Mutating an antibody against an acylphosphatase

A tryptophan on a helix sat at the center of this site, within reach of both chains of an antibody Fv. It belonged to the target, an acylphosphatase from unclassified Elusimicrobiota. Every structure here, and every gain, loss or tie, was computed rather than measured.

Target sequence: MRLSFRISGRVQGVGYRWFVKEAAAKHAVAGWVRNALDGAVEGEAQGGVPALDSFLKEIKSGHPWAEVQEAETQEMLDSQTAEKDFHIKPTA

Starting antibody: VH: EVQLVESGGGLVQPGGSLRLSCAASGFTSKFPVTHWVRQAPGKGLEWVARINDYFGTKNYADSVKGRFTISADTSKNTAYLQMNSLRAEDTAVYYCARPDHLISFHLLDYWGQGTLVTVSS VL: DIQMTQSPSSLSASVGDRVTITCRASQDIDDDLAWYQQKPGKAPKLLIYSADNLESGVPSRFSGSGSGTDFTLTISSLQPEDFATYYCQQAFDLPVTFGQGTKVEIK

A model of the two together, with the target as the first chain:
Amino acid sequence: MRLSFRISGRVQGVGYRWFVKEAAAKHAVAGWVRNALDGAVEGEAQGGVPALDSFLKEIKSGHPWAEVQEAETQEMLDSQTAEKDFHIKPTA
Amino acid sequence: EVQLVESGGGLVQPGGSLRLSCAASGFTSKFPVTHWVRQAPGKGLEWVARINDYFGTKNYADSVKGRFTISADTSKNTAYLQMNSLRAEDTAVYYCARPDHLISFHLLDYWGQGTLVTVSS
Amino acid sequence: DIQMTQSPSSLSASVGDRVTITCRASQDIDDDLAWYQQKPGKAPKLLIYSADNLESGVPSRFSGSGSGTDFTLTISSLQPEDFATYYCQQAFDLPVTFGQGTKVEIK
Repeated sequence: MRLSFRISGRVQGVGYRWFVKEAAAKHAVAGWVRNALDGAVEGEAQGGVPALDSFLKEIKSGHPWAEVQEAETQEMLDSQTAEKDFHIKPTA
Repeated sequence: EVQLVESGGGLVQPGGSLRLSCAASGFTSKFPVTHWVRQAPGKGLEWVARINDYFGTKNYADSVKGRFTISADTSKNTAYLQMNSLRAEDTAVYYCARPDHLISFHLLDYWGQGTLVTVSS
Repeated sequence: DIQMTQSPSSLSASVGDRVTITCRASQDIDDDLAWYQQKPGKAPKLLIYSADNLESGVPSRFSGSGSGTDFTLTISSLQPEDFATYYCQQAFDLPVTFGQGTKVEIK
């Protein structure tokens, strides 16, 4: 299963992308994350449904200094299976 | 006062082992991330390994993967680098370093003074 | 792996000179670039983080600039205590990588 996600709130400048990458490694989730120009953090995550659920739960509430206000997810149809791990992409 | 103190360096023969320690004090960070960075005599800085004790994640440079193991004991606020199958090219001063900035876990704000490892016949 | 190429490898300068050191990343790293100063026999010291932010206690004659792949450290008026080796480091992804260093020497 592959999901797109977008996290709004006080999520940039607090080490949040690294927190997301570490959580992905813990839960065996592949994909990517980046800062968006409007202040959100966005990305794509791929894994088994239980792994994705655990990953999303941790990034929504686990960071001690991030203030997640909204988390949007959408299942991706016809997704490319490309990543073997989880990485940070440049801001776009 | 924030302080990092390395120990455990010394002279060892090729193929031998050493265990380095990095004792930390004065940190208030909830994400205990520790890095090891080495510097061969007259050479530049080379990242070796890091551990995030909160997530249990570890990463190694390709040059040491399979030979070195990083670990941490949170109750002692100490990180360790177990170095096995040592080679002459592992000869270096080994620094431990920790971030303090919330911007990145790989921004190395604090450094110890280093411990010398010499691998020689 | 992200390679960091630093230029020049060494330079000679006089007190009062303006010194410029460059660092190039093999891929876009946003502004996740740090600069360190190292004096002989000492551990490195963080000078600049996020490409252009001075670490607390660092003199204002130090400045950084750049984003993406090309970054610059500038010392506007070199002082005697600034003769050292300088390293850039990307903090964008693992493995952590450093430039090879720039030794700033007395002319």

Antibody residues are marked HC (heavy chain) or LC (light chain) and numbered sequentially along each chain; unmarked residues are the target's. The tryptophan, W18, shared its helix with R17, F19, K21 and E22, while P64, W65, P90 and T91 lay in loops. Each variant was built on the best design so far, the incumbent, and compared with it.

HC S29D left predicted affinity about the same. Neither serine nor aspartate made steady target contact from this CDR-H1 position, and the starting design stayed.

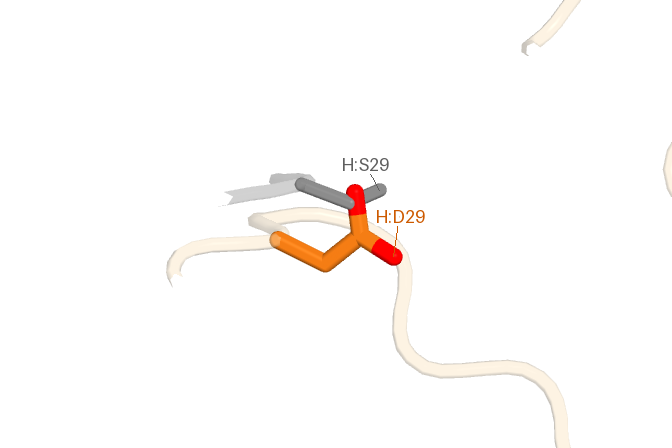
HC S29D, with the old side chain gray and the new one orange; target residues, blue in close-ups, are too distant to appear. In every panel, a dashed line is a polar contact in that particular model; the text follows the consensus of the predictions, so the two can differ.

HC F31D ranked lower. The CDR-H1 phenylalanine had rested against F19, P64 and W65, whereas aspartate found no lasting partner. A short, charged side chain was probably a poor cover for this nonpolar patch.

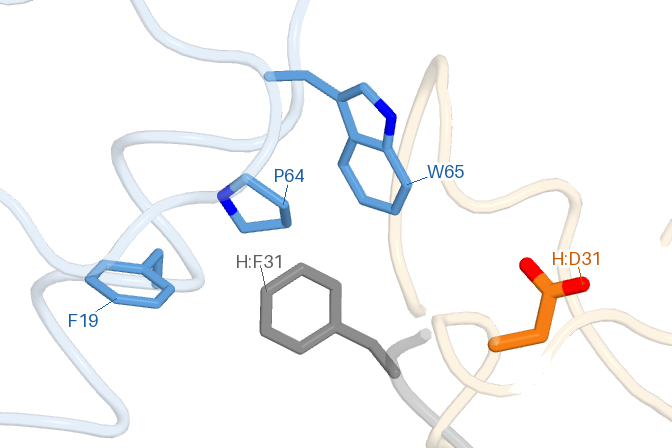
HC F31D beside target F19, P64 and W65.

HC F55D + LC L94F was far less likely to bind, by the model. HC F55 in CDR-H2 had lain across F19, E22, A23, K26 and E58, and LC L94 in CDR-L3 had touched W18. The variant could not be placed reliably. Aspartate may have been repelled by E22 and E58, but neither mutation was tested alone.

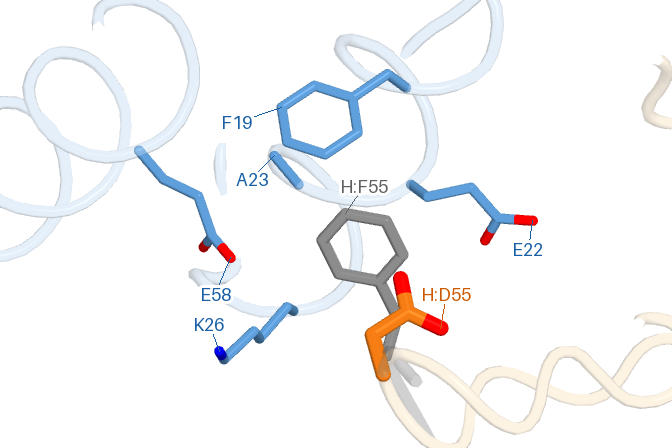
HC F55D laid onto the earlier pose, with target F19, E22, A23, K26 and E58.

HC S29D+L102R roughly tied with the incumbent. HC D29 stayed clear of the target. In CDR-H3, arginine kept leucine's contact with W65, plausibly through its long hydrocarbon stem, although a backbone hydrogen bond to G15 disappeared.

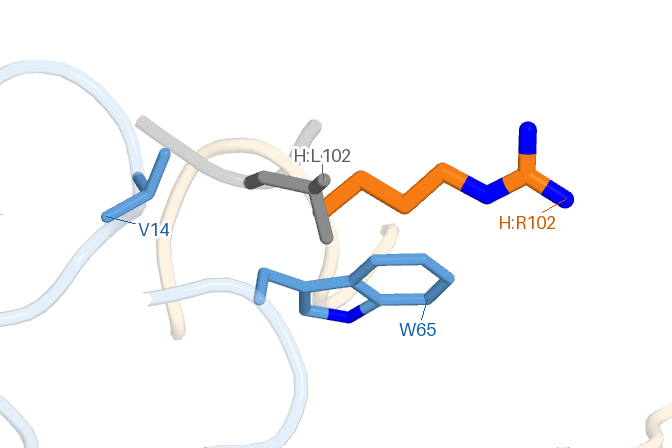
HC L102R near target V14 and W65.

The calculation disfavored HC F31W+F55Y. Tryptophan retained F19, P64 and W65 and also reached H63, while tyrosine gained a hydrogen bond to E58 but lost A23. The added contacts did not explain the decline, though one or both larger side chains may have fitted less comfortably.

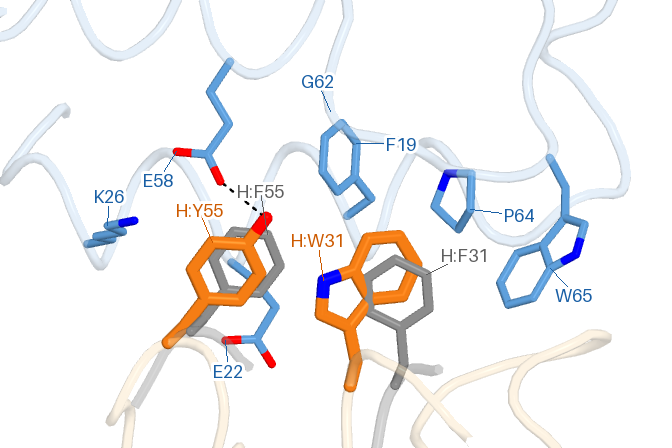
HC F31W+F55Y among target F19, E22, K26, E58, P64 and W65.

HC S29D+H106Y had higher predicted affinity and became the incumbent. The CDR-H3 tyrosine leaned on W18, as histidine had, and HC D29 still lacked a partner. Elsewhere, HC T57 reached A25, and LC D93 met I88 and hydrogen-bonded to its backbone. Since HC S29D alone was neutral, tyrosine was the likelier cause, perhaps by offering W18 a broader aromatic face.

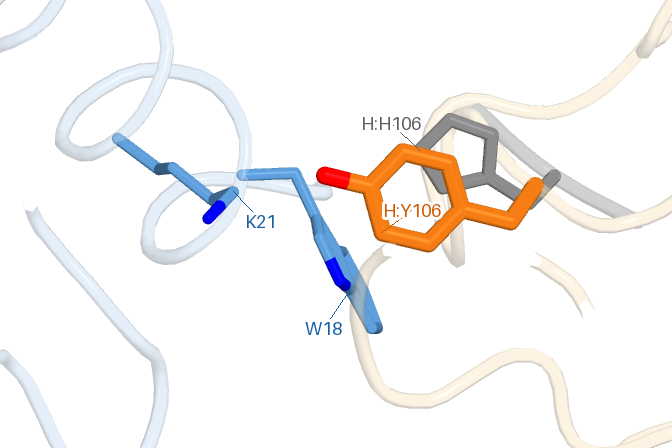
HC H106Y with target W18 and K21.

With LC D32F, predicted affinity was far lower. This CDR-L1 aspartate had formed a salt bridge with R17 and touched W18. Phenylalanine cannot pair with arginine's charge in that way, which may be why no dependable binding arrangement emerged.

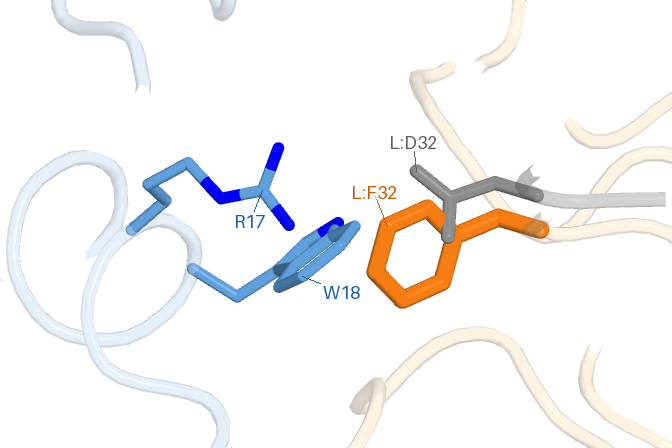
LC D32F with target R17 and W18.

LC A91Y+L94F ranked far lower. In CDR-L3, alanine had only grazed W18, while tyrosine made a backbone hydrogen bond to it. Phenylalanine added W18 to leucine's contact with K21. However, HC S104 and LC D32 lost their packing against W18, suggesting that the extra bulk disturbed the fit around it.

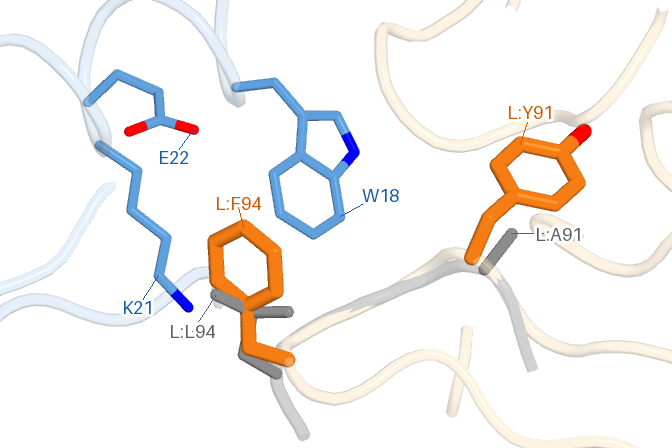
LC A91Y+L94F around target W18, K21 and E22.

HC F105A made little difference to the ranking and was not kept. The CDR-H3 ring had touched W18, F19 and E22, and alanine retained only W18. Despite its central position, the ring apparently contributed little.

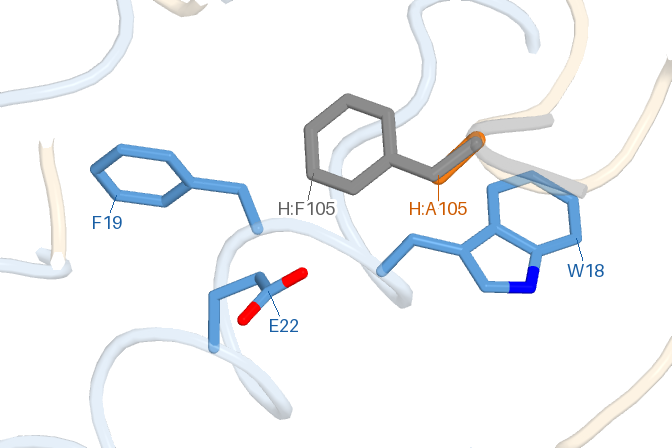
HC F105A facing target W18, F19 and E22.

HC F105D + LC F92V was strongly disfavored by the calculation. Aspartate, like alanine, held only W18. In CDR-L3, LC F92 had spanned I88, K89 and P90 and made a backbone hydrogen bond to W18; valine kept just I88. The salt bridge from LC D30 to R17 also vanished. Lost light-chain packing, a new charge near E22, or both could have been responsible.

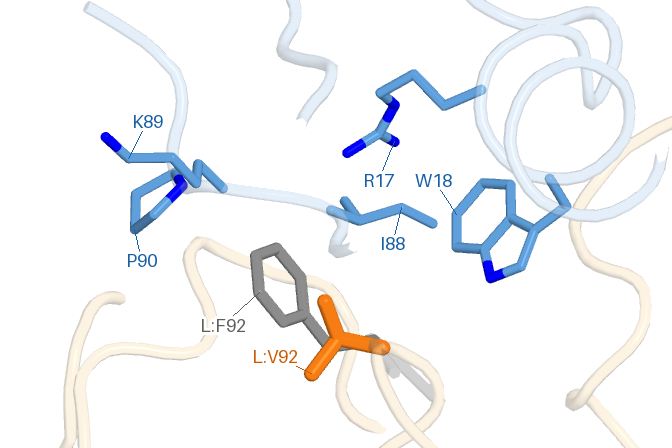
LC F92V with target R17, W18, I88, K89 and P90.

LC D30E made binding much less likely, by the model. This CDR-L1 aspartate had paired with R17, nestled against P90 and T91, and hydrogen-bonded to the backbone and side chain of T91. With glutamate, the antibody's placement became uncertain. The charge was unchanged, so one extra carbon probably spoiled the geometry.

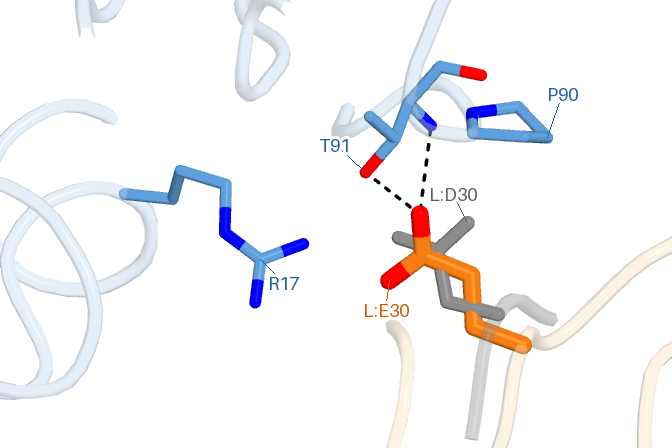
LC D30E beside target R17, P90 and T91.

HC L102R+D109E ranked higher and took over as incumbent. Arginine kept W65 and restored the G15 backbone hydrogen bond, which leucine had by then lost. HC E109, also in CDR-H3, had no steady target contact, while HC K30 gained a hydrogen bond to the backbone of G62. The arginine had appeared in a neutral variant earlier, so the gain might reflect the glutamate, the pairing or the changed background.

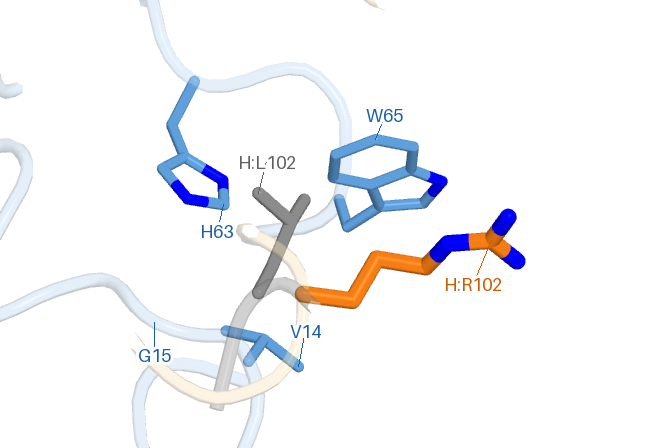
HC L102R with target V14, G15, H63 and W65.

Predicted affinity held steady with HC I103T, and the incumbent stayed. Both side chains merely brushed G15 and W18 from CDR-H3. HC Y106 gained a hydrogen bond to K21 as HC R102 lost its bond to G15, which suggested that the latter was not essential.

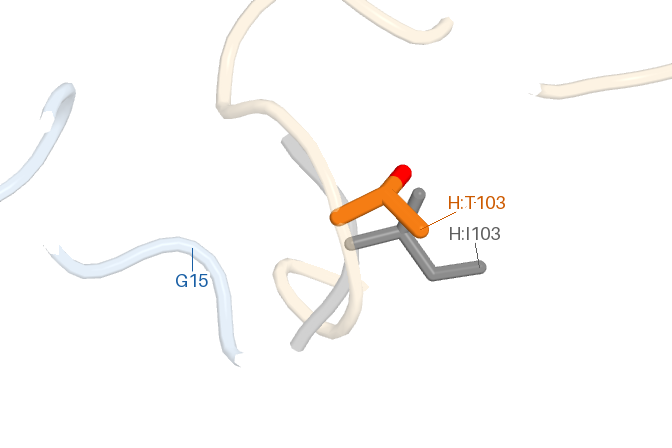
HC I103T near target G15.

LC D30Y+F92L had much lower predicted affinity. Tyrosine kept only P90, giving up R17 and T91. Leucine lost I88, K89 and P90, and its backbone hydrogen bond moved from W18 to K21. Heavy-chain contacts changed too, as though the whole antibody had shifted once these light-chain contacts were gone.

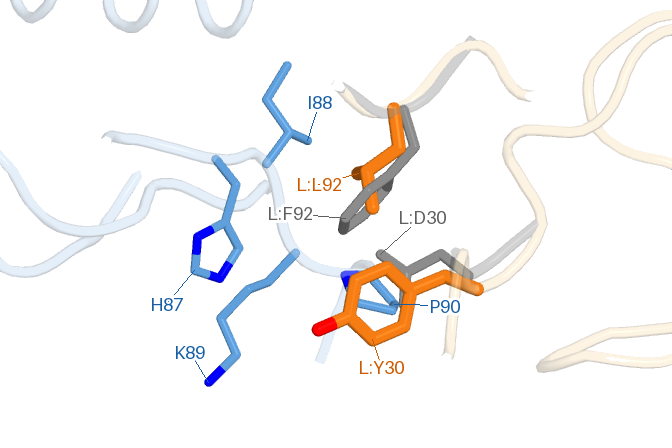
LC D30Y+F92L, with the old binder laid onto the new pose beside target H87, I88, K89 and P90.

The calculation favored HC H101P, making it the incumbent. Proline touched W65, as histidine had, and HC F31 regained its own contact with W65. Proline restricts backbone motion and may have held CDR-H3 in a suitable shape, though the contacts alone could not show that.

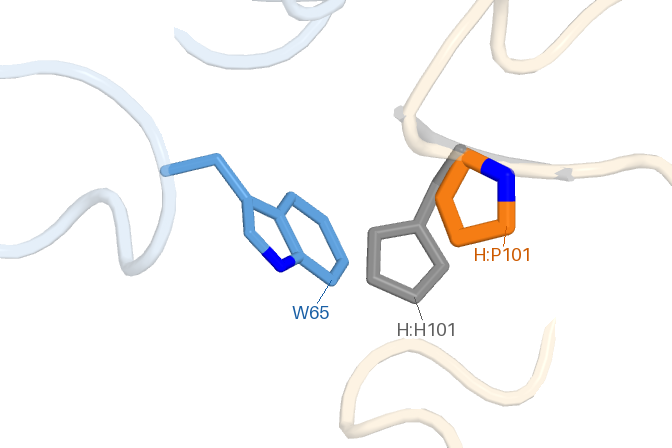
HC H101P against target W65.

HC D53T+I103V ranked about level and was not carried forward. Neither residue at HC position 53, in CDR-H2, steadily engaged the target, and valine skimmed G15 and W18 just as isoleucine had.

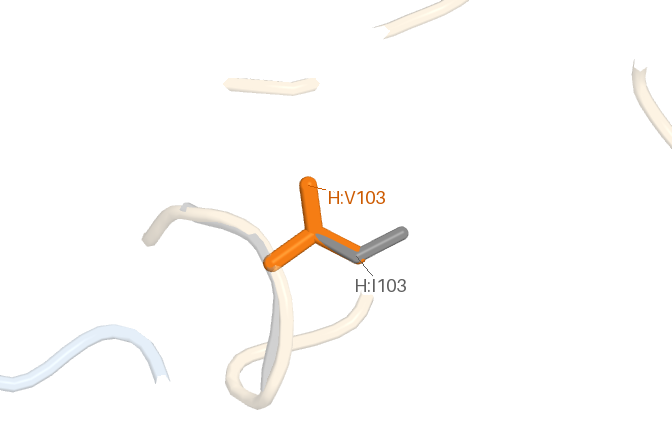
HC I103V, with no target residue close enough to draw.

LC D30T+D32W ranked far below the incumbent. Both aspartates had formed salt bridges with R17, and without them the model gave no trustworthy arrangement. The missing negative charge was a likely cause, possibly compounded by tryptophan's bulk.

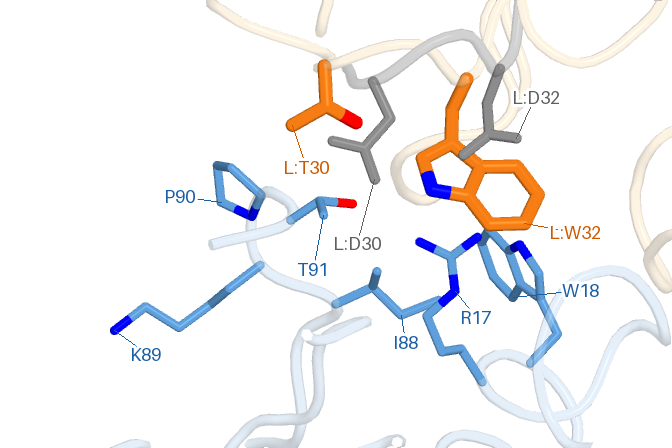
LC D30T+D32W with target R17, W18, I88, K89, P90 and T91.

The best design overall carried HC S29D+H101P+L102R+H106Y+D109E and an unchanged light chain. It ranked far higher than the start, and its interface was predicted with confidence.

Final antibody: VH: EVQLVESGGGLVQPGGSLRLSCAASGFTDKFPVTHWVRQAPGKGLEWVARINDYFGTKNYADSVKGRFTISADTSKNTAYLQMNSLRAEDTAVYYCARPDPRISFYLLEYWGQGTLVTVSS VL: DIQMTQSPSSLSASVGDRVTITCRASQDIDDDLAWYQQKPGKAPKLLIYSADNLESGVPSRFSGSGSGTDFTLTISSLQPEDFATYYCQQAFDLPVTFGQGTKVEIK

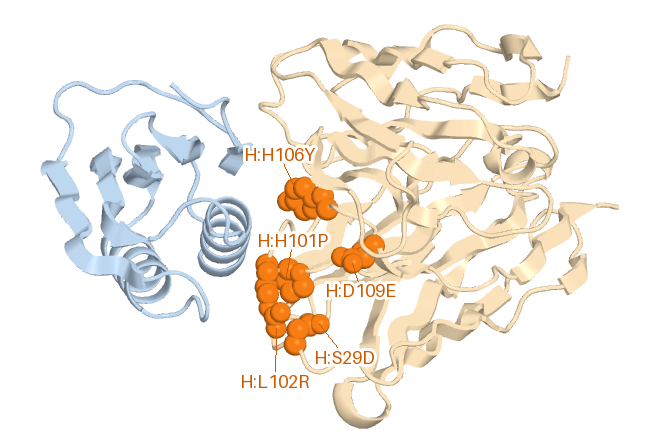
The final complex, with the target pale blue, the binder pale orange and side chains that differ from the start as orange spheres.

Against this target, the predictions favored short acidic side chains at LC D30 and LC D32 facing R17, and phenylalanine at HC position 31 over F19, P64 and W65. Phenylalanines at HC position 55, along the helix, and LC position 92, across I88 to P90, also looked valuable, though they were changed only in pairs. Salt bridges from HC R50 to E22 and LC D93 to K21 were present but untested.

The room for predicted gains lay in CDR-H3, with HC Y106 against W18, HC P101 against W65, and HC R102 together with HC E109. Smaller neutral side chains were tolerated at HC positions 103 and 105. The calculation disfavored variants that lengthened or replaced the aspartates facing R17, swapped contacting rings for aspartate, enlarged HC F31 and HC F55 together, or crowded W18 with extra bulk from CDR-L3.